A protein surface that mixes oily side chains with charges and backbone polar groups poses a chemical problem: a binder must cover the first without leaving the others stripped of water and unpaired. Here that surface belongs to a (2Fe-2S) ferredoxin domain-containing protein from an Armatimonadota bacterium, and the binder is a nanobody. All structures and outcomes below are computed, and none is measured.

Target sequence: MVDVRVCVGSSCHLRGGAKTLKLLHTLINDAGVQGQVSLRADLCLASCLGAPNVLVDGEPFGGVTPDRAEDFFRERILPKVRNGVGAGDRLD

Starting nanobody: QLQLVESGGGLVQAGGSLRLSCTASGSAKQMGWFRQGPGKEREFVAVINFSGTKTYYVDSVKGRFTISRDNAKNTLYLQMNSLKSEDTAVYYCAALDRYNSLNYYWGKGTRVTVSS

The two are predicted to dock like this:
């Protein structure tokens, strides 16, 4: 289970977090991995630099704006769900 | 669905104290305070986990503000001491739903004015 927390209440950059949360929720569902990703809102990730902030299995990422959400999902979330299996191995 | 009602705002002189309350209509997980000053974006002030064992504050209020909660009353508190004019803002309560990790809620706010 990949744990993903999205800051929706960051004091430094309270913008885009709610939209990023919605986009990640949609991306997770569209990829069919909702049973393998725990997506949660969080009021504060104790980081005010580079909002919006996202935590993936305890690792913090900043600057995850709505327009970056799909790339972030593909780069940082999806590979952890697939346990590092290469894209060639998952040709559906 | 979870309703949050703030109270305790008002006019206070610099150096004074106020205690804000936020009553939730039901159980909440993480709860926190945010504020919006004149012409500014809403900013984080403080947050507390469900058990009350972990708290975080914005640097500008550390040592002056104390967040706490009473789960039996579904009430969140903010004790504000040594108030400064820059603390003037509308203070908003926020809460995460205890049972749905995607749901969060905001109160209507309570106004705090610190006069010098």
């Amino acid at each position: 289970m990949v744990d993903v927390r999205v800051c929706v209440g960051s004091s430094c950059h309270l913008r885009g977090g709610a939209k990023t949360l919605k986009l990640l929720h949609t991306l997770i569902n569209d990829a069919g991995v909702q049973g393998q990703v725990s997506l949660r809102a969080d009021l504060c990730l104790a980081s005010c630099l580079g909002a919006p902030n996202v935590l993936v299995d305890g690792e913090p990422f900043g600057g995850v704006t709505p327009d970056r959400a799909e790339d972030f999902f593909r780069e940082r979330i999806l590979p952890k769900v697939r346990n590092g299996v290469g894209a060639g191995d998952r040709l559906d | 669905q979870l309703q949050l009602v703030e109270s305790g705002g008002g006019l206070v002189q610099a150096g004074g104290s106020l205690r804000l309350s936020c009553t939730a209509s039901g159980s909440a997980k993480q709860m926190g305070w945010f504020r919006q000053g004149p012409g500014k974006e809403r900013e984080f002030v403080a947050v507390i986990n469900f058990s009350g064992t972990k708290t975080y504050y914005v640097d500008s209020v550390k040592g002056r503000f104390t967040i706490s909660r009473d789960n039996a009353k579904n009430t969140l508190y903010l004790q504000m001491n040594s108030l400064k004019s820059e603390d003037t803002a509308v203070y908003y309560c926020a809460a995460l739903d205890r049972y749905n990790s995607l749901n969060y809620y905001w109160g209507k706010g309570t106004r705090v004015t610190v006069s010098s």

Numbering runs sequentially along each chain and follows no antibody scheme. At the start, binder residues Q30, F34, V47, A94 and L96 surround target loop residue L43, while the binder's CDR3 loop lies along the target strand from L39 to A41 and reaches helical L21 and H25. Each trial makes one or two swaps in the incumbent, the best design so far.

Following G32M in trial 1, the complex is predicted to be far less stable. Binder G32 only grazes target L43, and the methionine variant finds no reliable placement on the target. A long side chain probably crowds the space L43 needs.

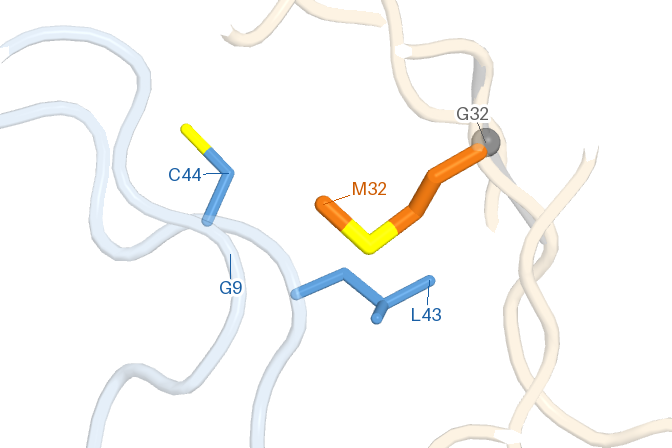
G32M laid onto the earlier pose near target G9, L43 and C44, with the old residue gray, the new one orange and the target blue. Only one of the repeated predictions is pictured each time, with dashes for its possible hydrogen bonds; the text follows the consensus of the predictions, so the two can differ.

In trial 2, modelled engagement of the target by the Y104W variant wanes sharply. Binder Y104, in CDR3, rests against target V8 and A41, whereas tryptophan leaves the binding arrangement uncertain. Its double ring may be too large for this spot.

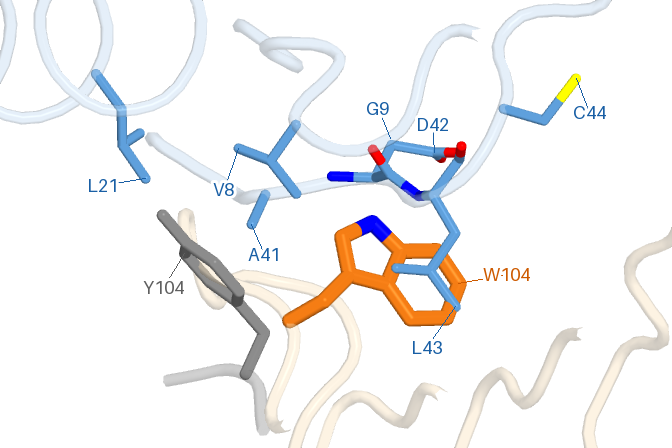
Y104W laid onto the earlier pose, with target V8, L21, A41 and L43.

Taken as a pair, S51D+Y104V in trial 3 appears roughly binding-neutral in the prediction, so the start remains the incumbent. Valine keeps target V8 but gives up A41, and binder S101 loses its contacts with target L39 and R40. Position 51 has no lasting contact in either form. The contacts do not explain why these losses cost so little.

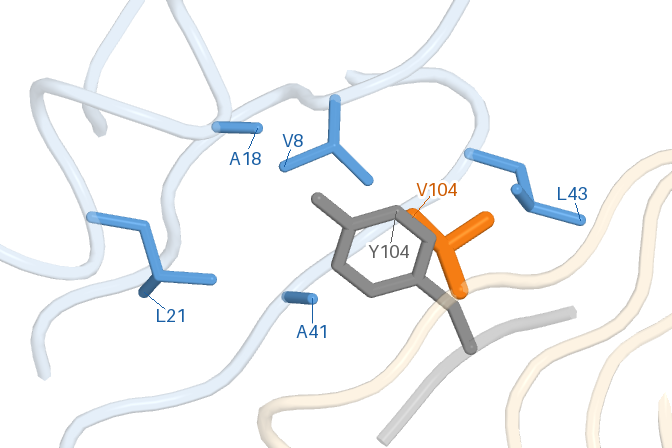
Y104V with target V8, A18, L21 and A41.

Trial 4 puts S101L+Y104F on the binder, and predicted affinity increases. Leucine gives up serine's hydrogen bond to the backbone of target L39, but still lies against R40 and pairs backbone to backbone with A41. Phenylalanine keeps target V8 and trades A41 for helical A18. A ring without a hydroxyl plausibly suits these nonpolar neighbors, although neither swap can be credited alone. Both are carried forward.

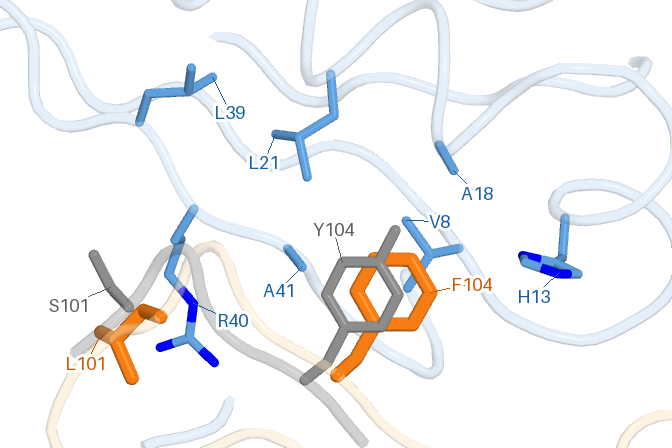
S101L+Y104F with target V8, A18, L39, R40 and A41.

With F50Y+F104V in trial 5, the computed complex is less stable. Binder position 50 makes no steady contact before or after, while valine at 104 holds target V8 but falls short of A18. That shorter reach is a likely cost, though the pair does not isolate it.

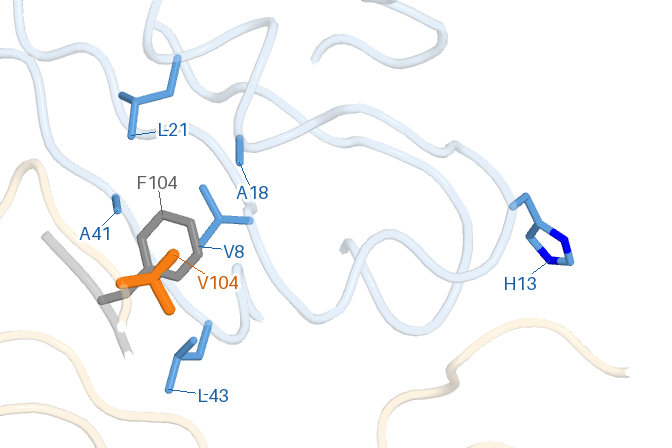
F104V with target V8, A18 and L21.

Predicted engagement by the A95V+F104S variant drops steeply in trial 6, and no dependable pose emerges. Serine removes the ring that covered target V8 and A18, while valine adds bulk where binder A95 only skims target L43. Lost nonpolar packing, crowding or both could be responsible.

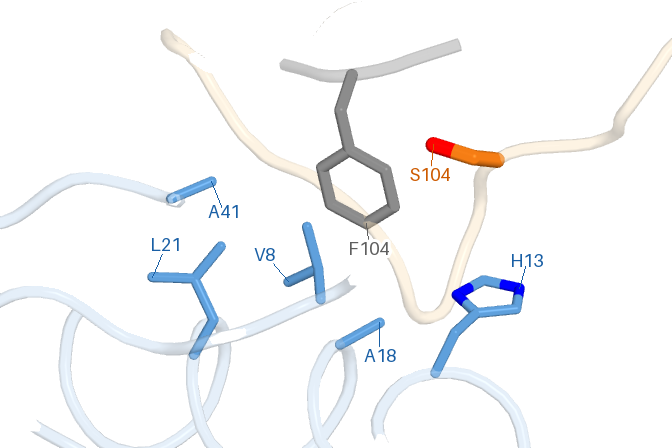
F104S laid onto the earlier pose, with target V8, A18 and L21.

Taken together, N49R+L102V in trial 7 is predicted to disfavor binding. Binder N49 has no steady partner; arginine there forms a salt bridge with target D42 but also approaches the like charge of target R5. Shortening binder L102 keeps target L21 and L39 and loses H25. Repulsion or reduced packing may outweigh both the bridge and a new contact between binder Y56 and target C44.

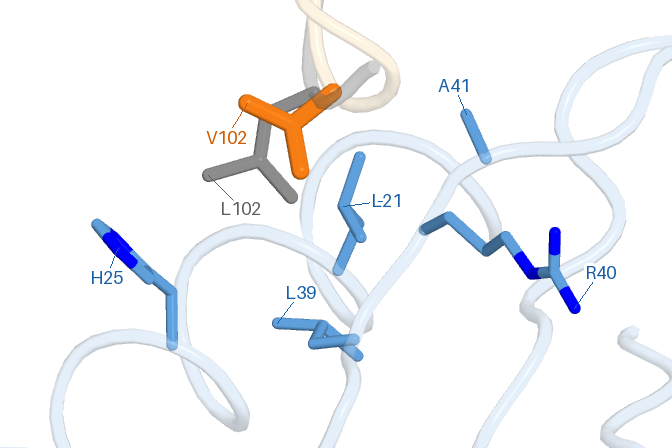
L102V with target L21, H25 and L39.

Trial 8 introduces V47M+K54Y, and modelled affinity decreases relative to the incumbent. Framework residue V47 sits against target L43 and C44, but methionine holds neither, and position 54 makes no steady contact either way. Binder Y56 again picks up target C44. The loss at 47 suggests that a compact, branched side chain fits this loop better than a long, flexible one.

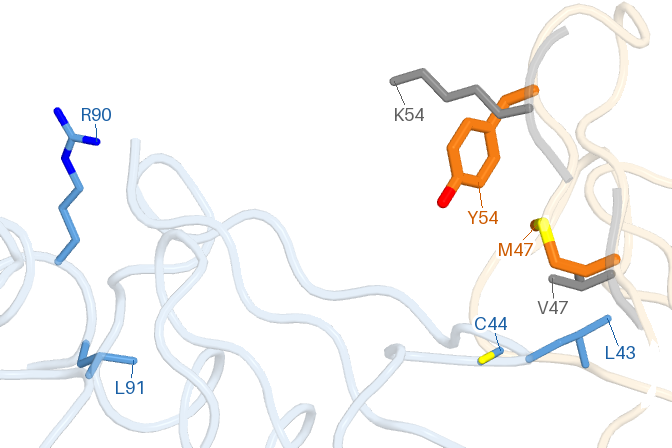
V47M+K54Y with target L43, C44, R90 and L91.

Following F50Y+L96I in trial 9, the complex is predicted to be more stable, and this variant becomes the incumbent. Just before the swap, binder L96 touches only target A41; isoleucine touches both A41 and L43, and binder Y56 gains target C44. Position 50 still has no steady partner. Branching nearer the backbone may improve the fit at 96, but an indirect contribution from Y50 cannot be excluded.

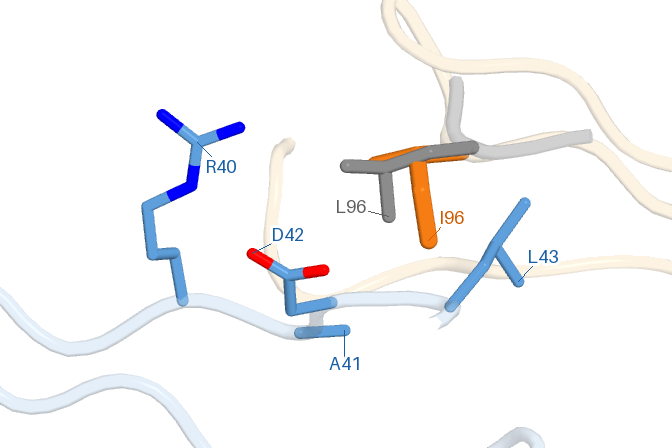
L96I with target R40, A41, D42 and L43.

In trial 10, computed engagement by the Q30Y+L102I variant weakens greatly, leaving no trustworthy pose. Binder Q30 hydrogen-bonds to target D42 and to the backbone of L43, a geometry tyrosine is unlikely to reproduce. Isoleucine also reshapes the side chain that meets target L21, H25 and L39, so either swap could be at fault.

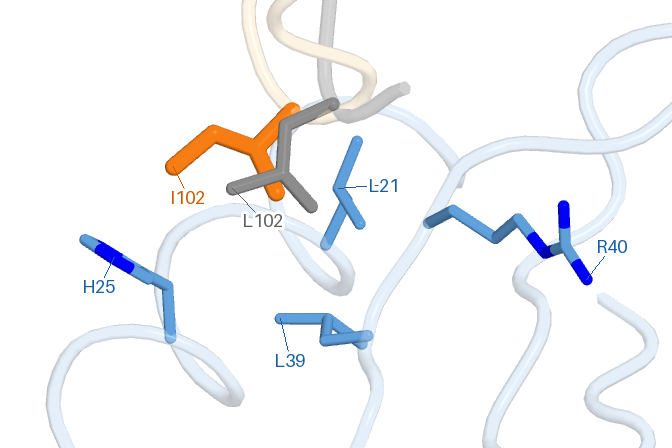
L102I with target L21, H25, L39 and R40.

Taken on its own, K29D in trial 11 is predicted to favor binding. Binder K29, in CDR1, hardly meets target R40, and both are positive. Aspartate reverses the charge and forms a salt bridge with that arginine. Because this is a single swap, the gain belongs to it, most likely through that attraction. D29 joins the incumbent.

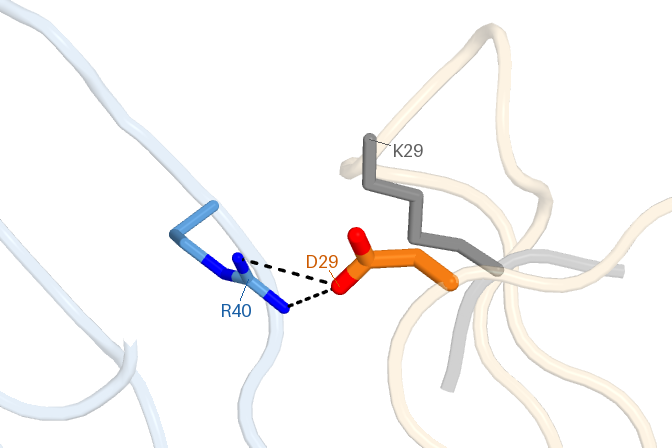
K29D with target R40.

Trial 12 places A95F+L101H on the binder, and expected affinity falls. Phenylalanine at 95 brushes target L43 as lightly as alanine does. Histidine keeps the contacts of L101 and adds a hydrogen bond to target R40, while binder F104 gains target A41. These added contacts do not account for the decline.

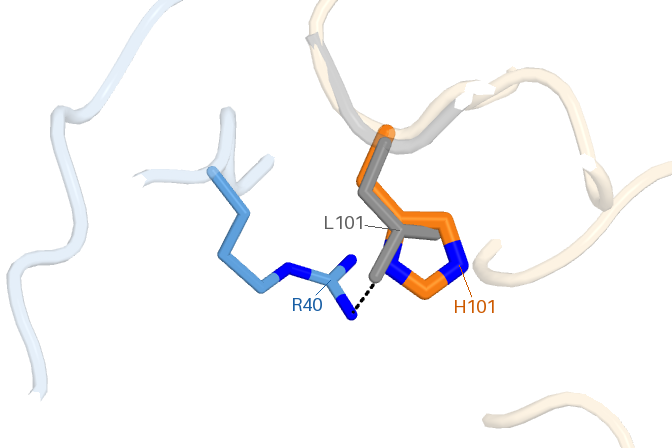
L101H with target R40.

After L101P in trial 13, the modelled complex is less stable. Proline still rests on target R40 and preserves the backbone hydrogen bond with A41, so the contacts offer no explanation. Its rigid ring might strain CDR3 or cover less of the arginine's hydrocarbon stem.

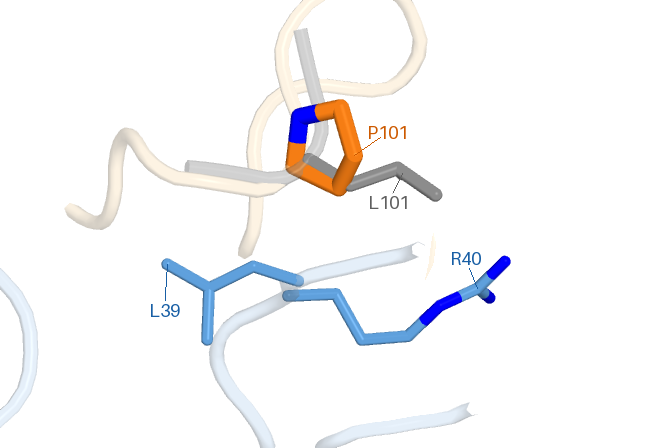
L101P with target L39 and R40.

Predicted engagement by the N49L+I96L variant wanes in trial 14. Binder position 49 has no steady contact in either form, and leucine at 96 here touches target A41 and L43 just as isoleucine does. The contacts leave the result unexplained, though it agrees with trial 9 in hinting at a preference for isoleucine's shape.

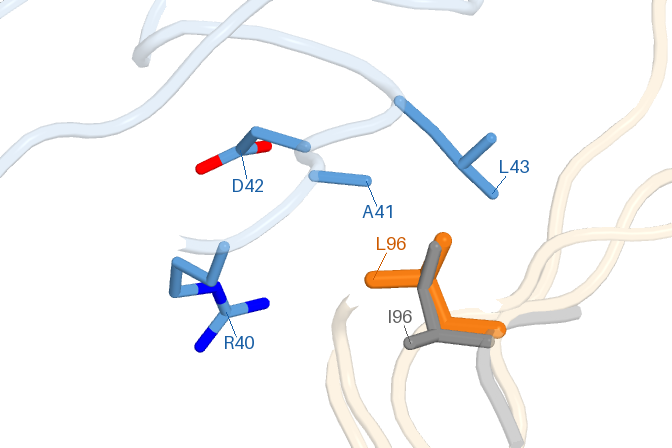
I96L with target R40, A41, D42 and L43.

In combination, Q30H+G32I in trial 15 is predicted to disfavor binding strongly, and no convincing placement is found. Histidine replaces the amide that bonds to target D42 and the L43 backbone, while isoleucine adds bulk beside L43. Both positions have figured in large losses already, and their shares cannot be separated here.

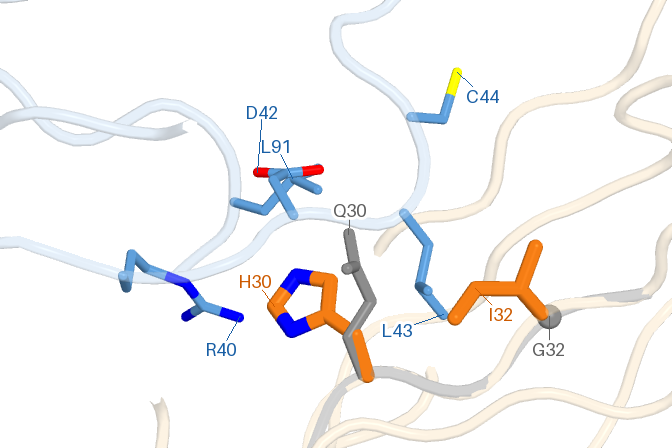
Q30H+G32I laid onto the earlier pose, with target R40, D42, L43 and C44.

Trial 16 makes the swap G32N, and computed affinity decreases. Asparagine presses against target L43 and hydrogen-bonds to its backbone; binder Q30 also gains a bond to target R40, and binder F104 reaches target A41. However, binder V47, Y56 and F104 lose target L43, A46 and A18, respectively. Filling the space at 32 seems to shift the target away from packing elsewhere.

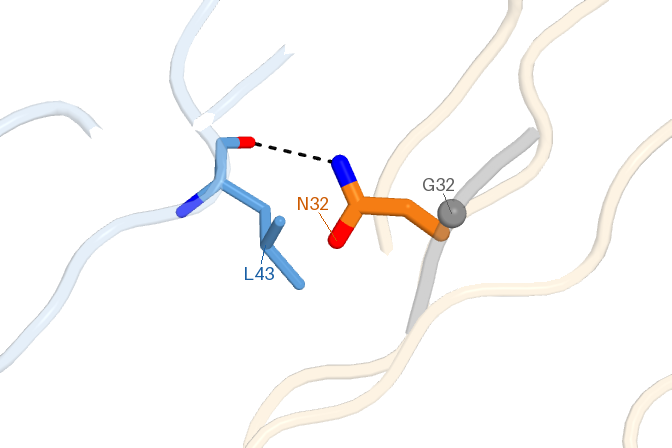
G32N with target L43.

Following L102D in trial 17, the complex is predicted to be far less stable. Leucine's packing against target L21, H25 and L39 gives way to a hydrogen bond with H25, and binder W106 loses target G9. That bond probably cannot repay the cost of bringing a charge onto a largely nonpolar patch.

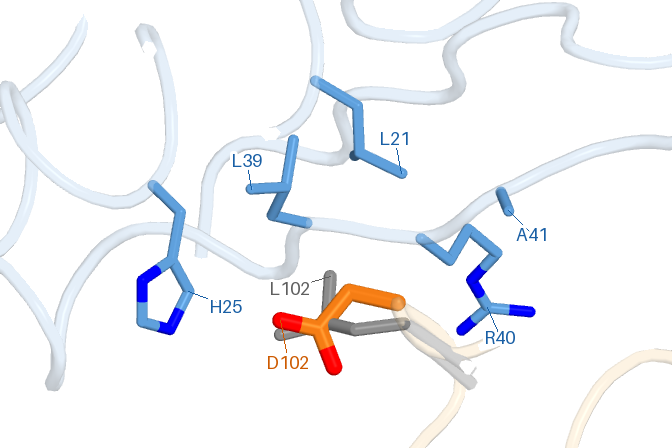
L102D with target L21, H25 and L39.

The best design overall is the incumbent from trial 11, which carries K29D+F50Y+L96I+S101L+Y104F. It is predicted to bind far better than the start, with moderate confidence in its modelled interface.

Final nanobody: QLQLVESGGGLVQAGGSLRLSCTASGSADQMGWFRQGPGKEREFVAVINYSGTKTYYVDSVKGRFTISRDNAKNTLYLQMNSLKSEDTAVYYCAAIDRYNLLNFYWGKGTRVTVSS

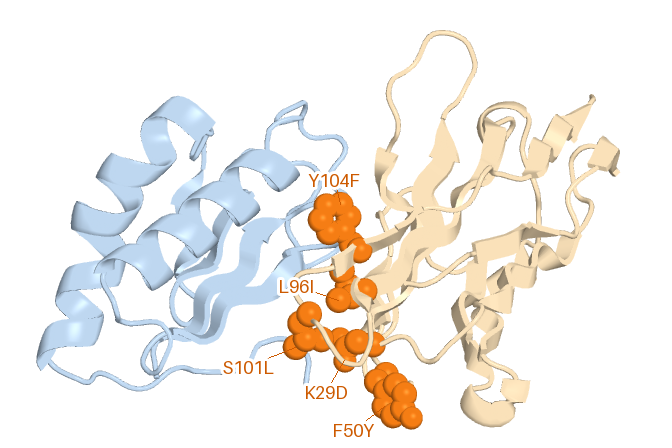
The final complex, with the target pale blue, the binder pale orange and side chains that differ from the start as orange spheres.

Against this target, the predictions favor a close nonpolar cradle for loop residues L43 and C44, built from binder F34, F44, V47, Y56, A94 and I96, with W106 covering target G9 nearby. Branched side chains appear to suit 47 and 96, although both are tested only in pairs. The cradle does best with glycine at binder position 32 to leave room, and glutamine at 30 to bond with target D42 and the L43 backbone.

Along the target strand, the predictions favor a negative charge at binder 29 facing target R40, and leucine at 101 lying on that arginine while its backbone pairs with target A41. Toward the helix, they favor binder L102 against target L21, H25 and L39, and binder F104 against target V8, A18 and L21. They argue against added bulk at binder 32 and possibly 95, proline at 101, aspartate or a shortened side chain at 102, and tryptophan or a small polar residue at 104. An extra hydrogen bond or salt bridge is not enough by itself: the predictions reward one here when the surrounding nonpolar packing stays intact.